# An antibody Fv against a DUF4258 domain-containing protein

The target is a DUF4258 domain-containing protein from Rhodanobacteraceae.

Target (residues unprefixed): MTNIVSLNTRMGLPRTLTADELVVLVRELMEQGGRMVAREHAYVRMEERDISMRQVRHVLLRGEVTRGPEWSEYQNWAFTMQADSAGQLISVGGAIDVDLMGQTVIVITVY

Starting Fv (heavy chain H:, light chain L:, each numbered sequentially): VH: EVQLLESGPGLVKPSQTLSLTCTVSGGSVSSMFYAWSWIRQHPGKGLEWIGYILYDGSTNYNPSLKSRVAMSVDTSKNQFSLTLSSVTAADTAVYYCARINLLLNRMGIWGQGTLVTVSS VL: DIQMTQSPSSLSASVGDRVTIACRASQSISYGLNWYQQKPGKAPKLLIYAALKLQSGVPSRFSGSGSGTDFTLTISSVRPEDFATYFCQQIYGTSLTFGQGTKVDIK

Computed backbone of the complex, before any changes:
Amino acid sequence: MTNIVSLNTRMGLPRTLTADELVVLVRELMEQGGRMVAREHAYVRMEERDISMRQVRHVLLRGEVTRGPEWSEYQNWAFTMQADSAGQLISVGGAIDVDLMGQTVIVITVY
Amino acid sequence: EVQLLESGPGLVKPSQTLSLTCTVSGGSVSSMFYAWSWIRQHPGKGLEWIGYILYDGSTNYNPSLKSRVAMSVDTSKNQFSLTLSSVTAADTAVYYCARINLLLNRMGIWGQGTLVTVSS
Amino acid sequence: DIQMTQSPSSLSASVGDRVTIACRASQSISYGLNWYQQKPGKAPKLLIYAALKLQSGVPSRFSGSGSGTDFTLTISSVRPEDFATYFCQQIYGTSLTFGQGTKVDIK
């Protein structure tokens, strides 16, 4: 994992974020070319549970917020979303962060 | 398609307040994904950023102009506005409004520009 | 404020030439750099964002390179419609600042 240090500026991340706003933001990021990255631990968990990136995308596009958004110690907006996919309840933990190029991304942190 | 159009007086007398409005069509000023910016260009010269305003009314101004600048958003008219007080001939410029995409950090949408002349 | 210095201030080129324009930031701005083209009487047109990325609808003969403090806009083979003034702009700091511009004229 690169040392992604979010600069919390008005140009990067919003100062406040509600669950409803998070859902809108996540969907916008997915529409803008799938602005999503996964951390190494997320890949391991996905393999353990036989969860595909397509299912992760489904949760992000169709799911409900079950935790957060909360401003984390890593200076990003942490959250958990959940959806049913093919008879399996899938939870996705992630964060809204800023990448090294200064662009807003979704970071998949757990499952 | 989102479009931006500047409007306001083309001539302002010294010491008065310059007021400009940018009308947004094809999109909403209330979007959390964008900031709404003013930029000016002096005759035959480069571009100077004036400031931007977000949907919640929060602002960020060029420090060299901050004491004279105010911006606002009118969601009912889908507009954002600029005032610049105590103008002099040095404020003569073409004024542009532009949209900043906060997710990608780019300014891809600009108005056509409007010339404001400060003269007696 | 982060100062943006372009070089050269102007250049002459023939159709088909490769043109390069440099932009230097007074401090690191990572990839927070945009490039614009401006023709007389027109608003600036975005060409490149995030230092490297081509804006939709912009011809592939335009490319950007660099990060940190030193950036380059390249036109691989200049066409008649490319004679214009080009600006770089940082969008990394709390203020937004533009380079002074580079005028590309027909030789």

All structures and effects described here come from computation, and none was measured in an experiment.

## Aromatic residues and the CDR-H3 loop

Q: In the starting design, our first baseline, H:Phe33 of CDR-H1 rests against the target's helical Val24, Leu25 and Glu28. In CDR-H3, H:Leu104 makes a backbone hydrogen bond to Gln103. What follows from H:Phe33→Val with H:Leu104→Pro?

A: The mutant ranks far worse and has no reliable pose. Valine may be too short to cover the helix, and proline restricts the backbone and lacks an amide hydrogen. Either swap could be responsible.

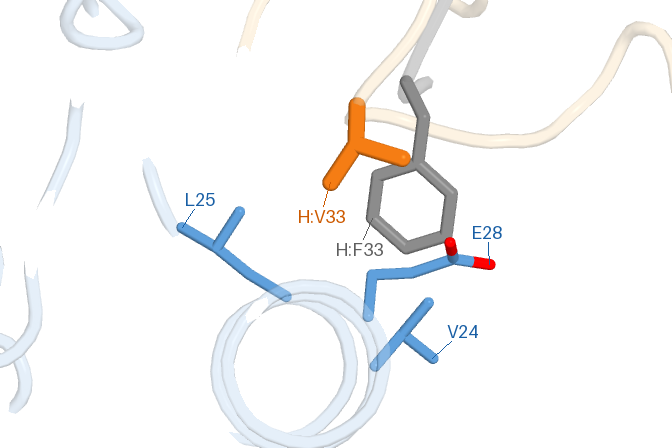
H:Phe33→Val beside Val24, Leu25 and Glu28, with the old side chain gray, the new one orange and target residues blue. Throughout, dashed lines are the polar contacts of just the one model drawn; the text follows the consensus of the predictions, so the two can differ.

Q: H:Asp56 in CDR-H2 has no consistent target contact, and the framework residue L:Tyr49 only grazes Gln103. How does H:Asp56→Ser with L:Tyr49→Trp fare?

A: It is a poorer predicted binder, with uncertain placement on the target. The sparse original contacts do not explain this, though the larger tryptophan might crowd its neighbours.

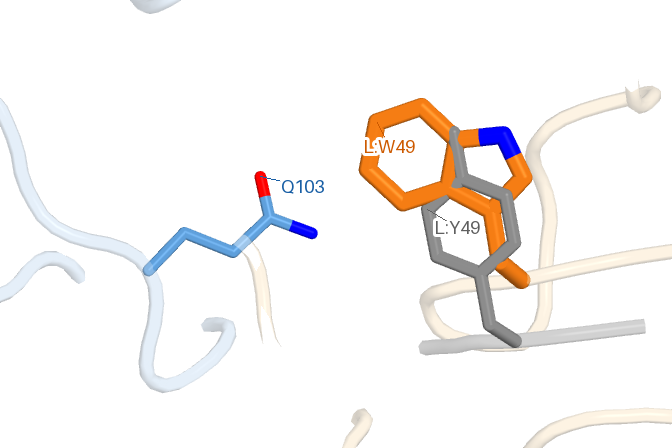
L:Tyr49→Trp near Gln103.

Q: H:Leu103 in CDR-H3 lies against Leu29 and Thr104 and hydrogen-bonds with Thr104, backbone to backbone. L:Ala50 in CDR-L2 touches Met101. What happens with H:Leu103→Phe and L:Ala50→Met?

A: The result is a predicted loss, and no dependable pose emerges. Both swaps add nonpolar bulk where contact already exists, so one or both sites may lack room.

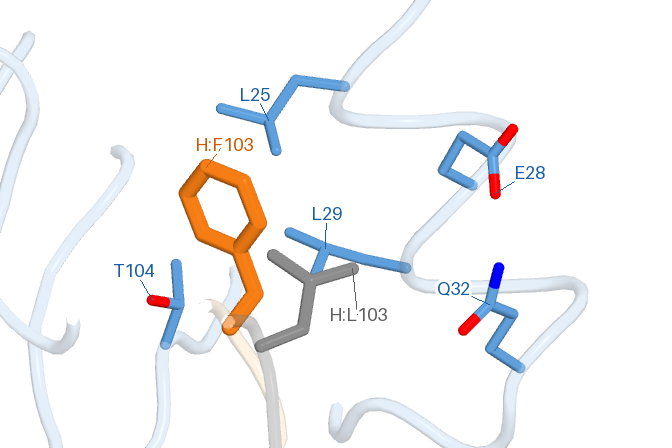
H:Leu103→Phe among Leu25, Glu28, Leu29, Gln32 and Thr104.

Q: H:Phe33 covers Val24, Leu25 and Glu28, while H:Leu102 in CDR-H3 brushes Gly12 and Thr104. What is the effect of H:Phe33→Tyr with H:Leu102→Tyr?

A: The pair is predicted to be severely damaging, leaving the pose unresolved. A hydroxyl may sit badly on the partly nonpolar helix face, or a ring may not fit at H:102.

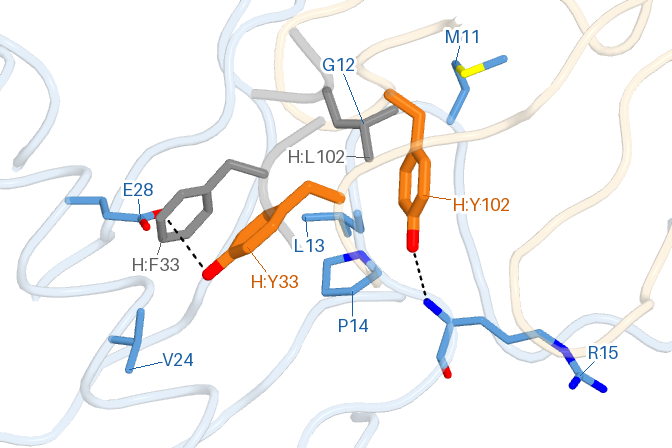
H:Phe33→Tyr and H:Leu102→Tyr with Met11 through Arg15, Val24 and Glu28.

## Around the target's Met101 loop

Q: L:Tyr31 in CDR-L1 leans on Met101. H:Tyr55 in CDR-H2 has marginal contact with Glu21, as does L:Ile91 in CDR-L3 with Met11. How do H:Tyr55→Trp, L:Tyr31→Ala and L:Ile91→Val perform together?

A: The mutant is far inferior by the score and cannot be placed with confidence. Removing the ring from Met101 is a plausible cause, since aromatic faces suit methionine, but the other swaps may contribute.

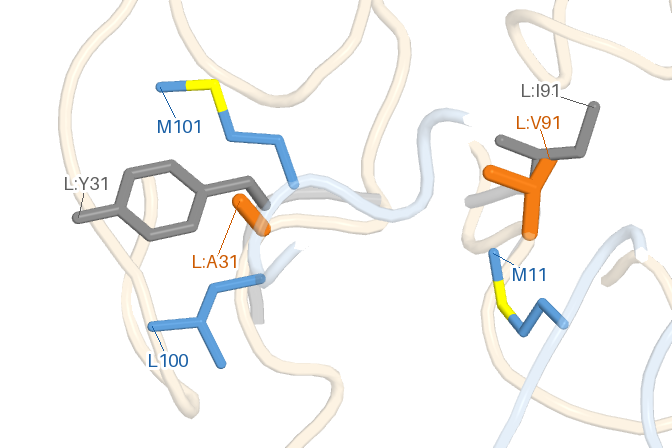
L:Tyr31→Ala and L:Ile91→Val with Met11, Leu100 and Met101.

Q: H:Leu104 bonds to Gln103 through the backbone, and L:Tyr31 contacts Met101. What about H:Leu104→Val with L:Tyr31→Gly?

A: This is a large predicted loss, again without a trustworthy pose. Glycine removes the side chain that met Met101, while valine's branching next to the backbone could disturb CDR-H3.

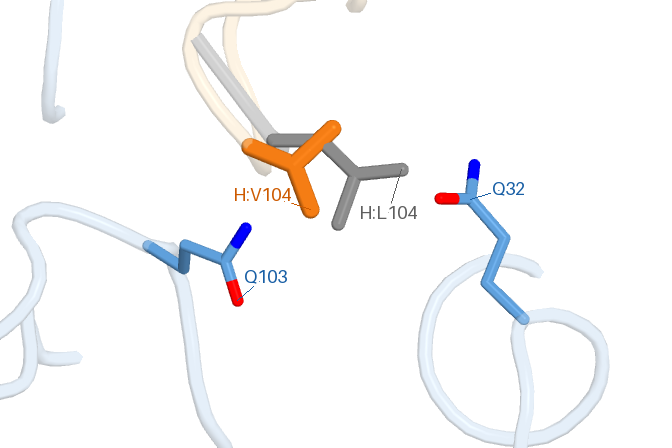
H:Leu104→Val near Gln32 and Gln103, overlaid on the baseline's pose.

Q: H:Asn105 in CDR-H3 hydrogen-bonds to the backbone of Gly102, next to the Met101 that L:Tyr31 touches. Where does H:Asn105→Ser with L:Tyr31→Phe rank?

A: The swaps are predicted to be tolerated, ranking about level with the baseline, which stays unchanged. Serine keeps the bond to Gly102, and phenylalanine contacts both Leu100 and Met101. Taken with the alanine and glycine mutants, this suggests that the ring at L:31 matters more than its hydroxyl.

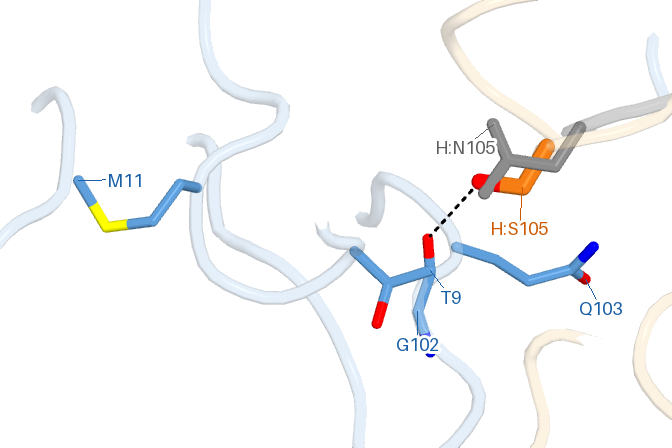
H:Asn105→Ser with Thr9, Met11, Gly102 and Gln103.

## CDR-H3 and the target's strand

Q: H:Ile100 in CDR-H3 makes no lasting target contact, whereas H:Leu103 touches Leu29 and pairs with the backbone of Thr104. What comes of H:Ile100→Tyr with H:Leu103→Gln?

A: The mutant ranks much worse, and its pose is uncertain. Glutamine brings a polar amide to a site beside Leu29, and tyrosine could distort the base of the loop. With the phenylalanine result, this hints that H:103 needs both leucine's shape and its nonpolar character, although neither swap was tested alone.

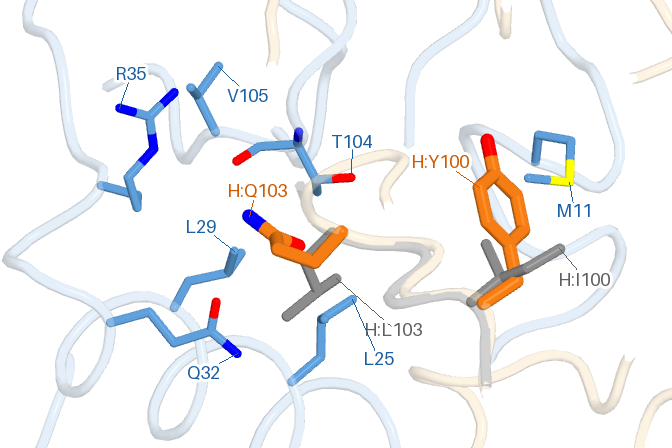
H:Leu103→Gln and H:Ile100→Tyr, overlaid on the baseline's pose, with Met11, Leu25, Leu29 and Thr104 among the target residues.

Q: L:Lys53 in CDR-L2 touches Met101 and hydrogen-bonds to Gln103, but lies near the similarly charged Arg35. H:Leu104 also bonds to Gln103, and H:Gly108 in CDR-H3 has no stable contact. How do H:Leu104→Gln, H:Gly108→Asp and L:Lys53→Met fare?

A: They give a far poorer predicted binder with no convincing pose. Methionine would remove the charge repulsion but also lysine's hydrogen bond, and either heavy-chain swap might reshape CDR-H3. The causes cannot be separated.

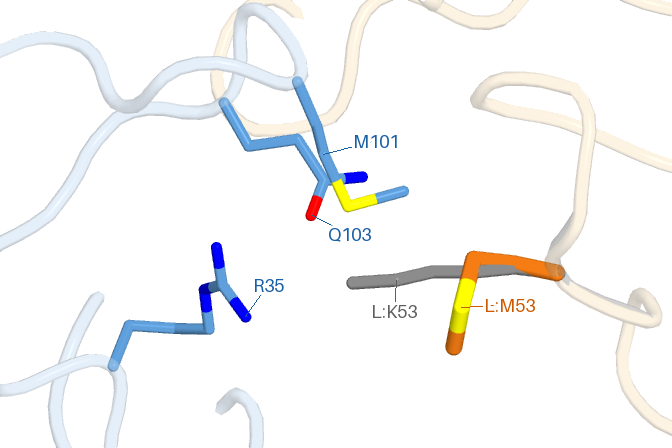
L:Lys53→Met beside Arg35, Met101 and Gln103, overlaid on the baseline's pose.

## The target's N-terminal loop and helix

Q: H:Asn60 in CDR-H2 has no regular target contact. H:Leu102 skims Gly12 and Thr104, and L:Ser30 in CDR-L1 skims Leu100. What results from H:Asn60→Glu, H:Leu102→Thr and L:Ser30→Asn?

A: The mutant is superior by the score and becomes the baseline. The pose shifts: H:Thr102 now sits against Met11 and L:Asn30 against Leu7, while H:Glu60 still has no steady partner. A compact residue at H:102 may let Met11 settle closer, consistent with the earlier loss involving tyrosine, but no single swap can take the credit.

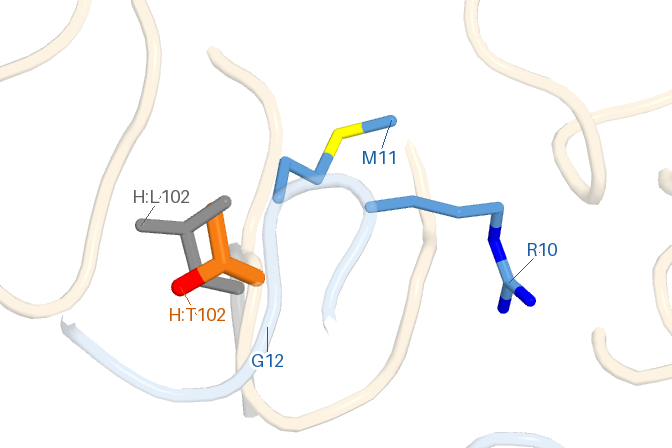
H:Leu102→Thr beside Arg10, Met11 and Gly12.

Q: H:Asp56 has no steady partner, and H:Asn101 in CDR-H3 only just reaches Gln32. What do H:Asp56→Lys and H:Asn101→Tyr do?

A: They bring a predicted gain, and both are carried forward. H:Lys56 forms a salt bridge with Glu21 and a hydrogen bond to Thr16. H:Tyr101 lies against Gln32 and hydrogen-bonds to it and to Glu28. Elsewhere, H:Met32 gains contact with Val24 and H:Tyr55 bonds to Glu21, while L:Ala50 loses contact with Met101. The longer side chains probably reach polar partners that the short ones could not, and lysine complements Glu21's charge as aspartate and serine cannot.

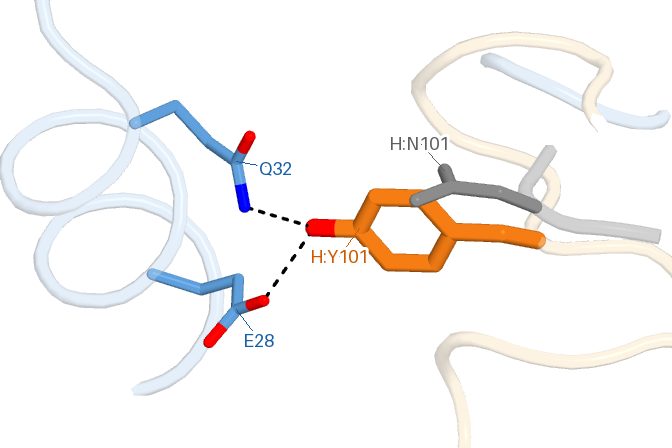
H:Asn101→Tyr with Glu28 and Gln32.

Q: H:Ser58 in CDR-H2 lightly touches Arg15, and L:Gly32 in CDR-L1 has no persistent contact. How does H:Ser58→Asp with L:Gly32→Val compare with the baseline?

A: It ranks better and takes over as the baseline. H:Asp58 lies against Arg15 and forms a salt bridge with it, while L:Val32 only brushes Leu100, Met101 and Gly102. L:Asn30 now contacts Leu100, L:Tyr31 pairs with that residue's backbone, and H:Leu103 gains a backbone hydrogen bond to Arg35. The charge pair is a likely contributor, though valine may also help by steadying CDR-L1.

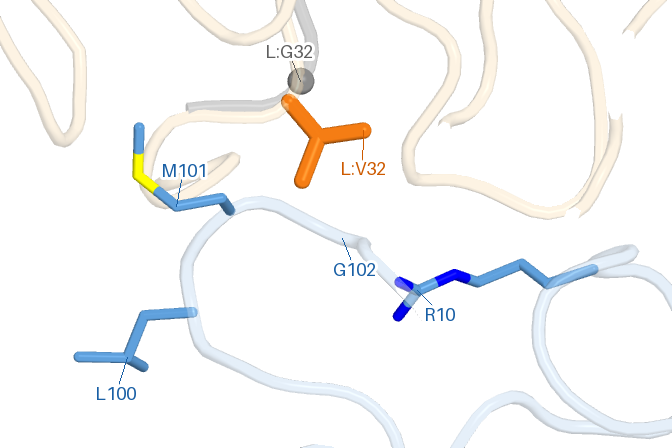
L:Gly32→Val with Arg10, Leu100, Met101 and Gly102.

Q: H:Asp58 pairs with Arg15. In CDR-L3, L:Tyr92 grazes Arg10 and L:Thr94 rests on Thr9. What is the outcome of H:Asp58→Asn, L:Tyr92→Arg and L:Thr94→Ile?

A: The combination is predicted to be damaging. Asparagine still touches Arg15 but cannot form the salt bridge, L:Arg92 makes only faint contact with Thr9, and L:Ile94 has no steady contact. This supports a role for negative charge at H:58, although the lost Thr9 contact at L:94 could matter too.

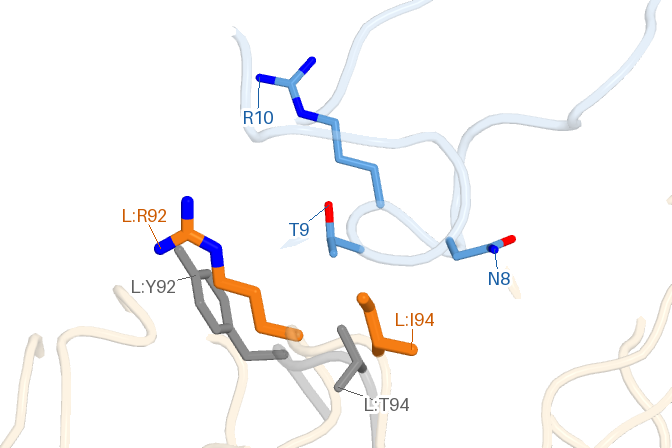
L:Tyr92→Arg and L:Thr94→Ile near Asn8, Thr9 and Arg10.

Q: H:Lys56 engages Thr16 and Glu21, and H:Tyr101 hydrogen-bonds to Glu28 and Gln32. What happens with H:Lys56→Gly and H:Tyr101→Ile?

A: The mutant is far inferior by the score, with no reliable pose. Neither new residue can make those side-chain bonds, which probably explains the loss without showing which position matters more.

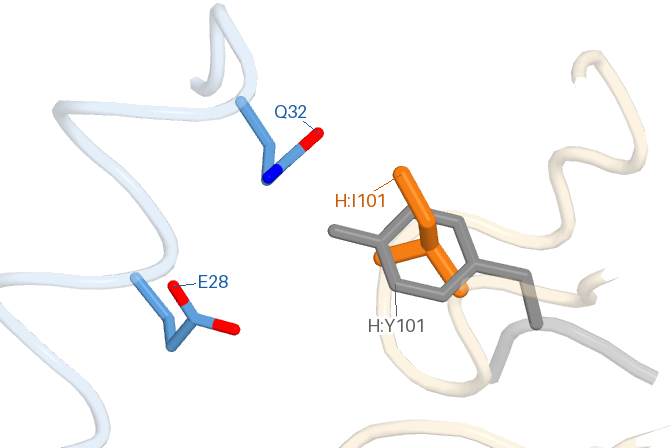
H:Tyr101→Ile beside Glu28 and Gln32.

Q: In the baseline, H:Thr102 sits against Met11 and H:Leu104 against Gln103. How do H:Thr102→Met and H:Leu104→Tyr fare?

A: They yield a predicted loss. H:Tyr104 touches Gln32, Arg35 and Gln103 and hydrogen-bonds to the first two. H:Met102, however, gives up Met11 and only skims Gly12, Leu13, Gly102 and Thr104. Losing Met11 may outweigh the new bonds, or tyrosine may carry its own cost, since every mutant replacing H:Leu104 ranks worse.

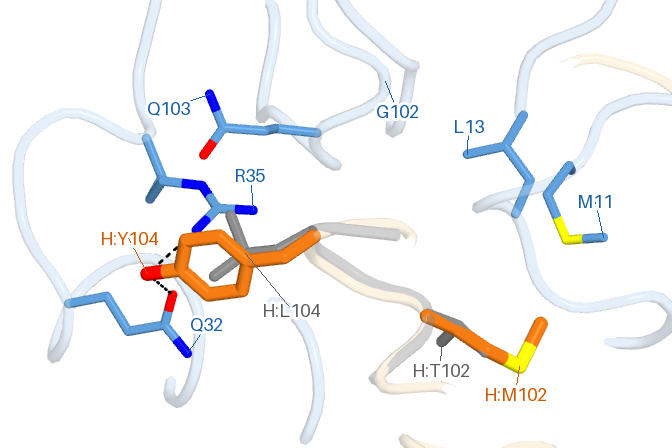
H:Leu104→Tyr and H:Thr102→Met with Met11, Leu13, Gln32, Arg35, Gly102 and Gln103.

## The whole interface

The best design carries H:Asp56→Lys, H:Ser58→Asp, H:Asn60→Glu, H:Asn101→Tyr, H:Leu102→Thr, L:Ser30→Asn and L:Gly32→Val. It ranks far better than the start, and its interface is modelled with confidence.

Final Fv: VH: EVQLLESGPGLVKPSQTLSLTCTVSGGSVSSMFYAWSWIRQHPGKGLEWIGYILYKGDTEYNPSLKSRVAMSVDTSKNQFSLTLSSVTAADTAVYYCARIYTLLNRMGIWGQGTLVTVSS VL: DIQMTQSPSSLSASVGDRVTIACRASQSINYVLNWYQQKPGKAPKLLIYAALKLQSGVPSRFSGSGSGTDFTLTISSVRPEDFATYFCQQIYGTSLTFGQGTKVDIK

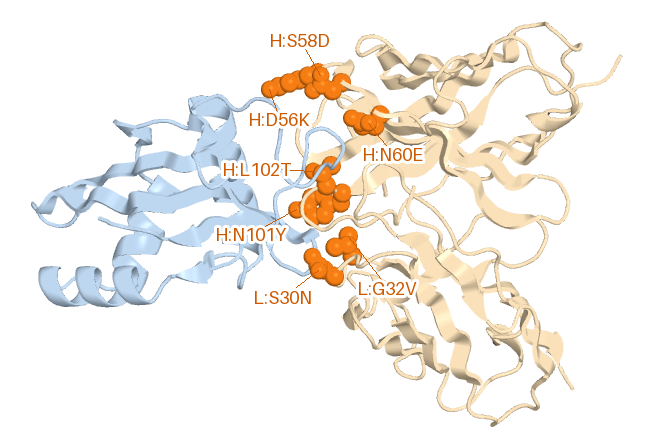
The final complex, with the target pale blue, the binder pale orange and side chains that differ from the start as orange spheres.

The predictions favor a nonpolar centre with well-matched polar partners around it. H:Phe33 covers Val24, Leu25 and Glu28. H:Leu103 contacts Leu25 and Leu29 and pairs with the backbone of Thr104, while H:Leu104 rests on Gln103. The target's Met11 is surrounded by a compact H:Thr102 along with H:Ala35, H:Tyr52, H:Ile100 and L:Ile91. Met101 appears to want an aromatic ring at L:31, supported by L:Ala50 and L:Leu52.

Among polar contacts, the models favor a long positive side chain at H:56 for Glu21, and acidic ones at H:58 and H:60, both of which form salt bridges with Arg15 in the final design. They also favor tyrosine at H:101 for Glu28 and Gln32, a small hydrogen-bonding residue at H:105 for Gly102, and keeping L:Lys53 for Gln103 and L:Thr94 for Thr9.

Because the swaps were tested in groups, the cautions are provisional. The predictions argue against bulk at H:102, replacing H:Phe33, H:Leu103 or H:Leu104, removing the ring at L:31, and stripping the charges or hydrogen-bonding groups from H:56, H:58 and H:101.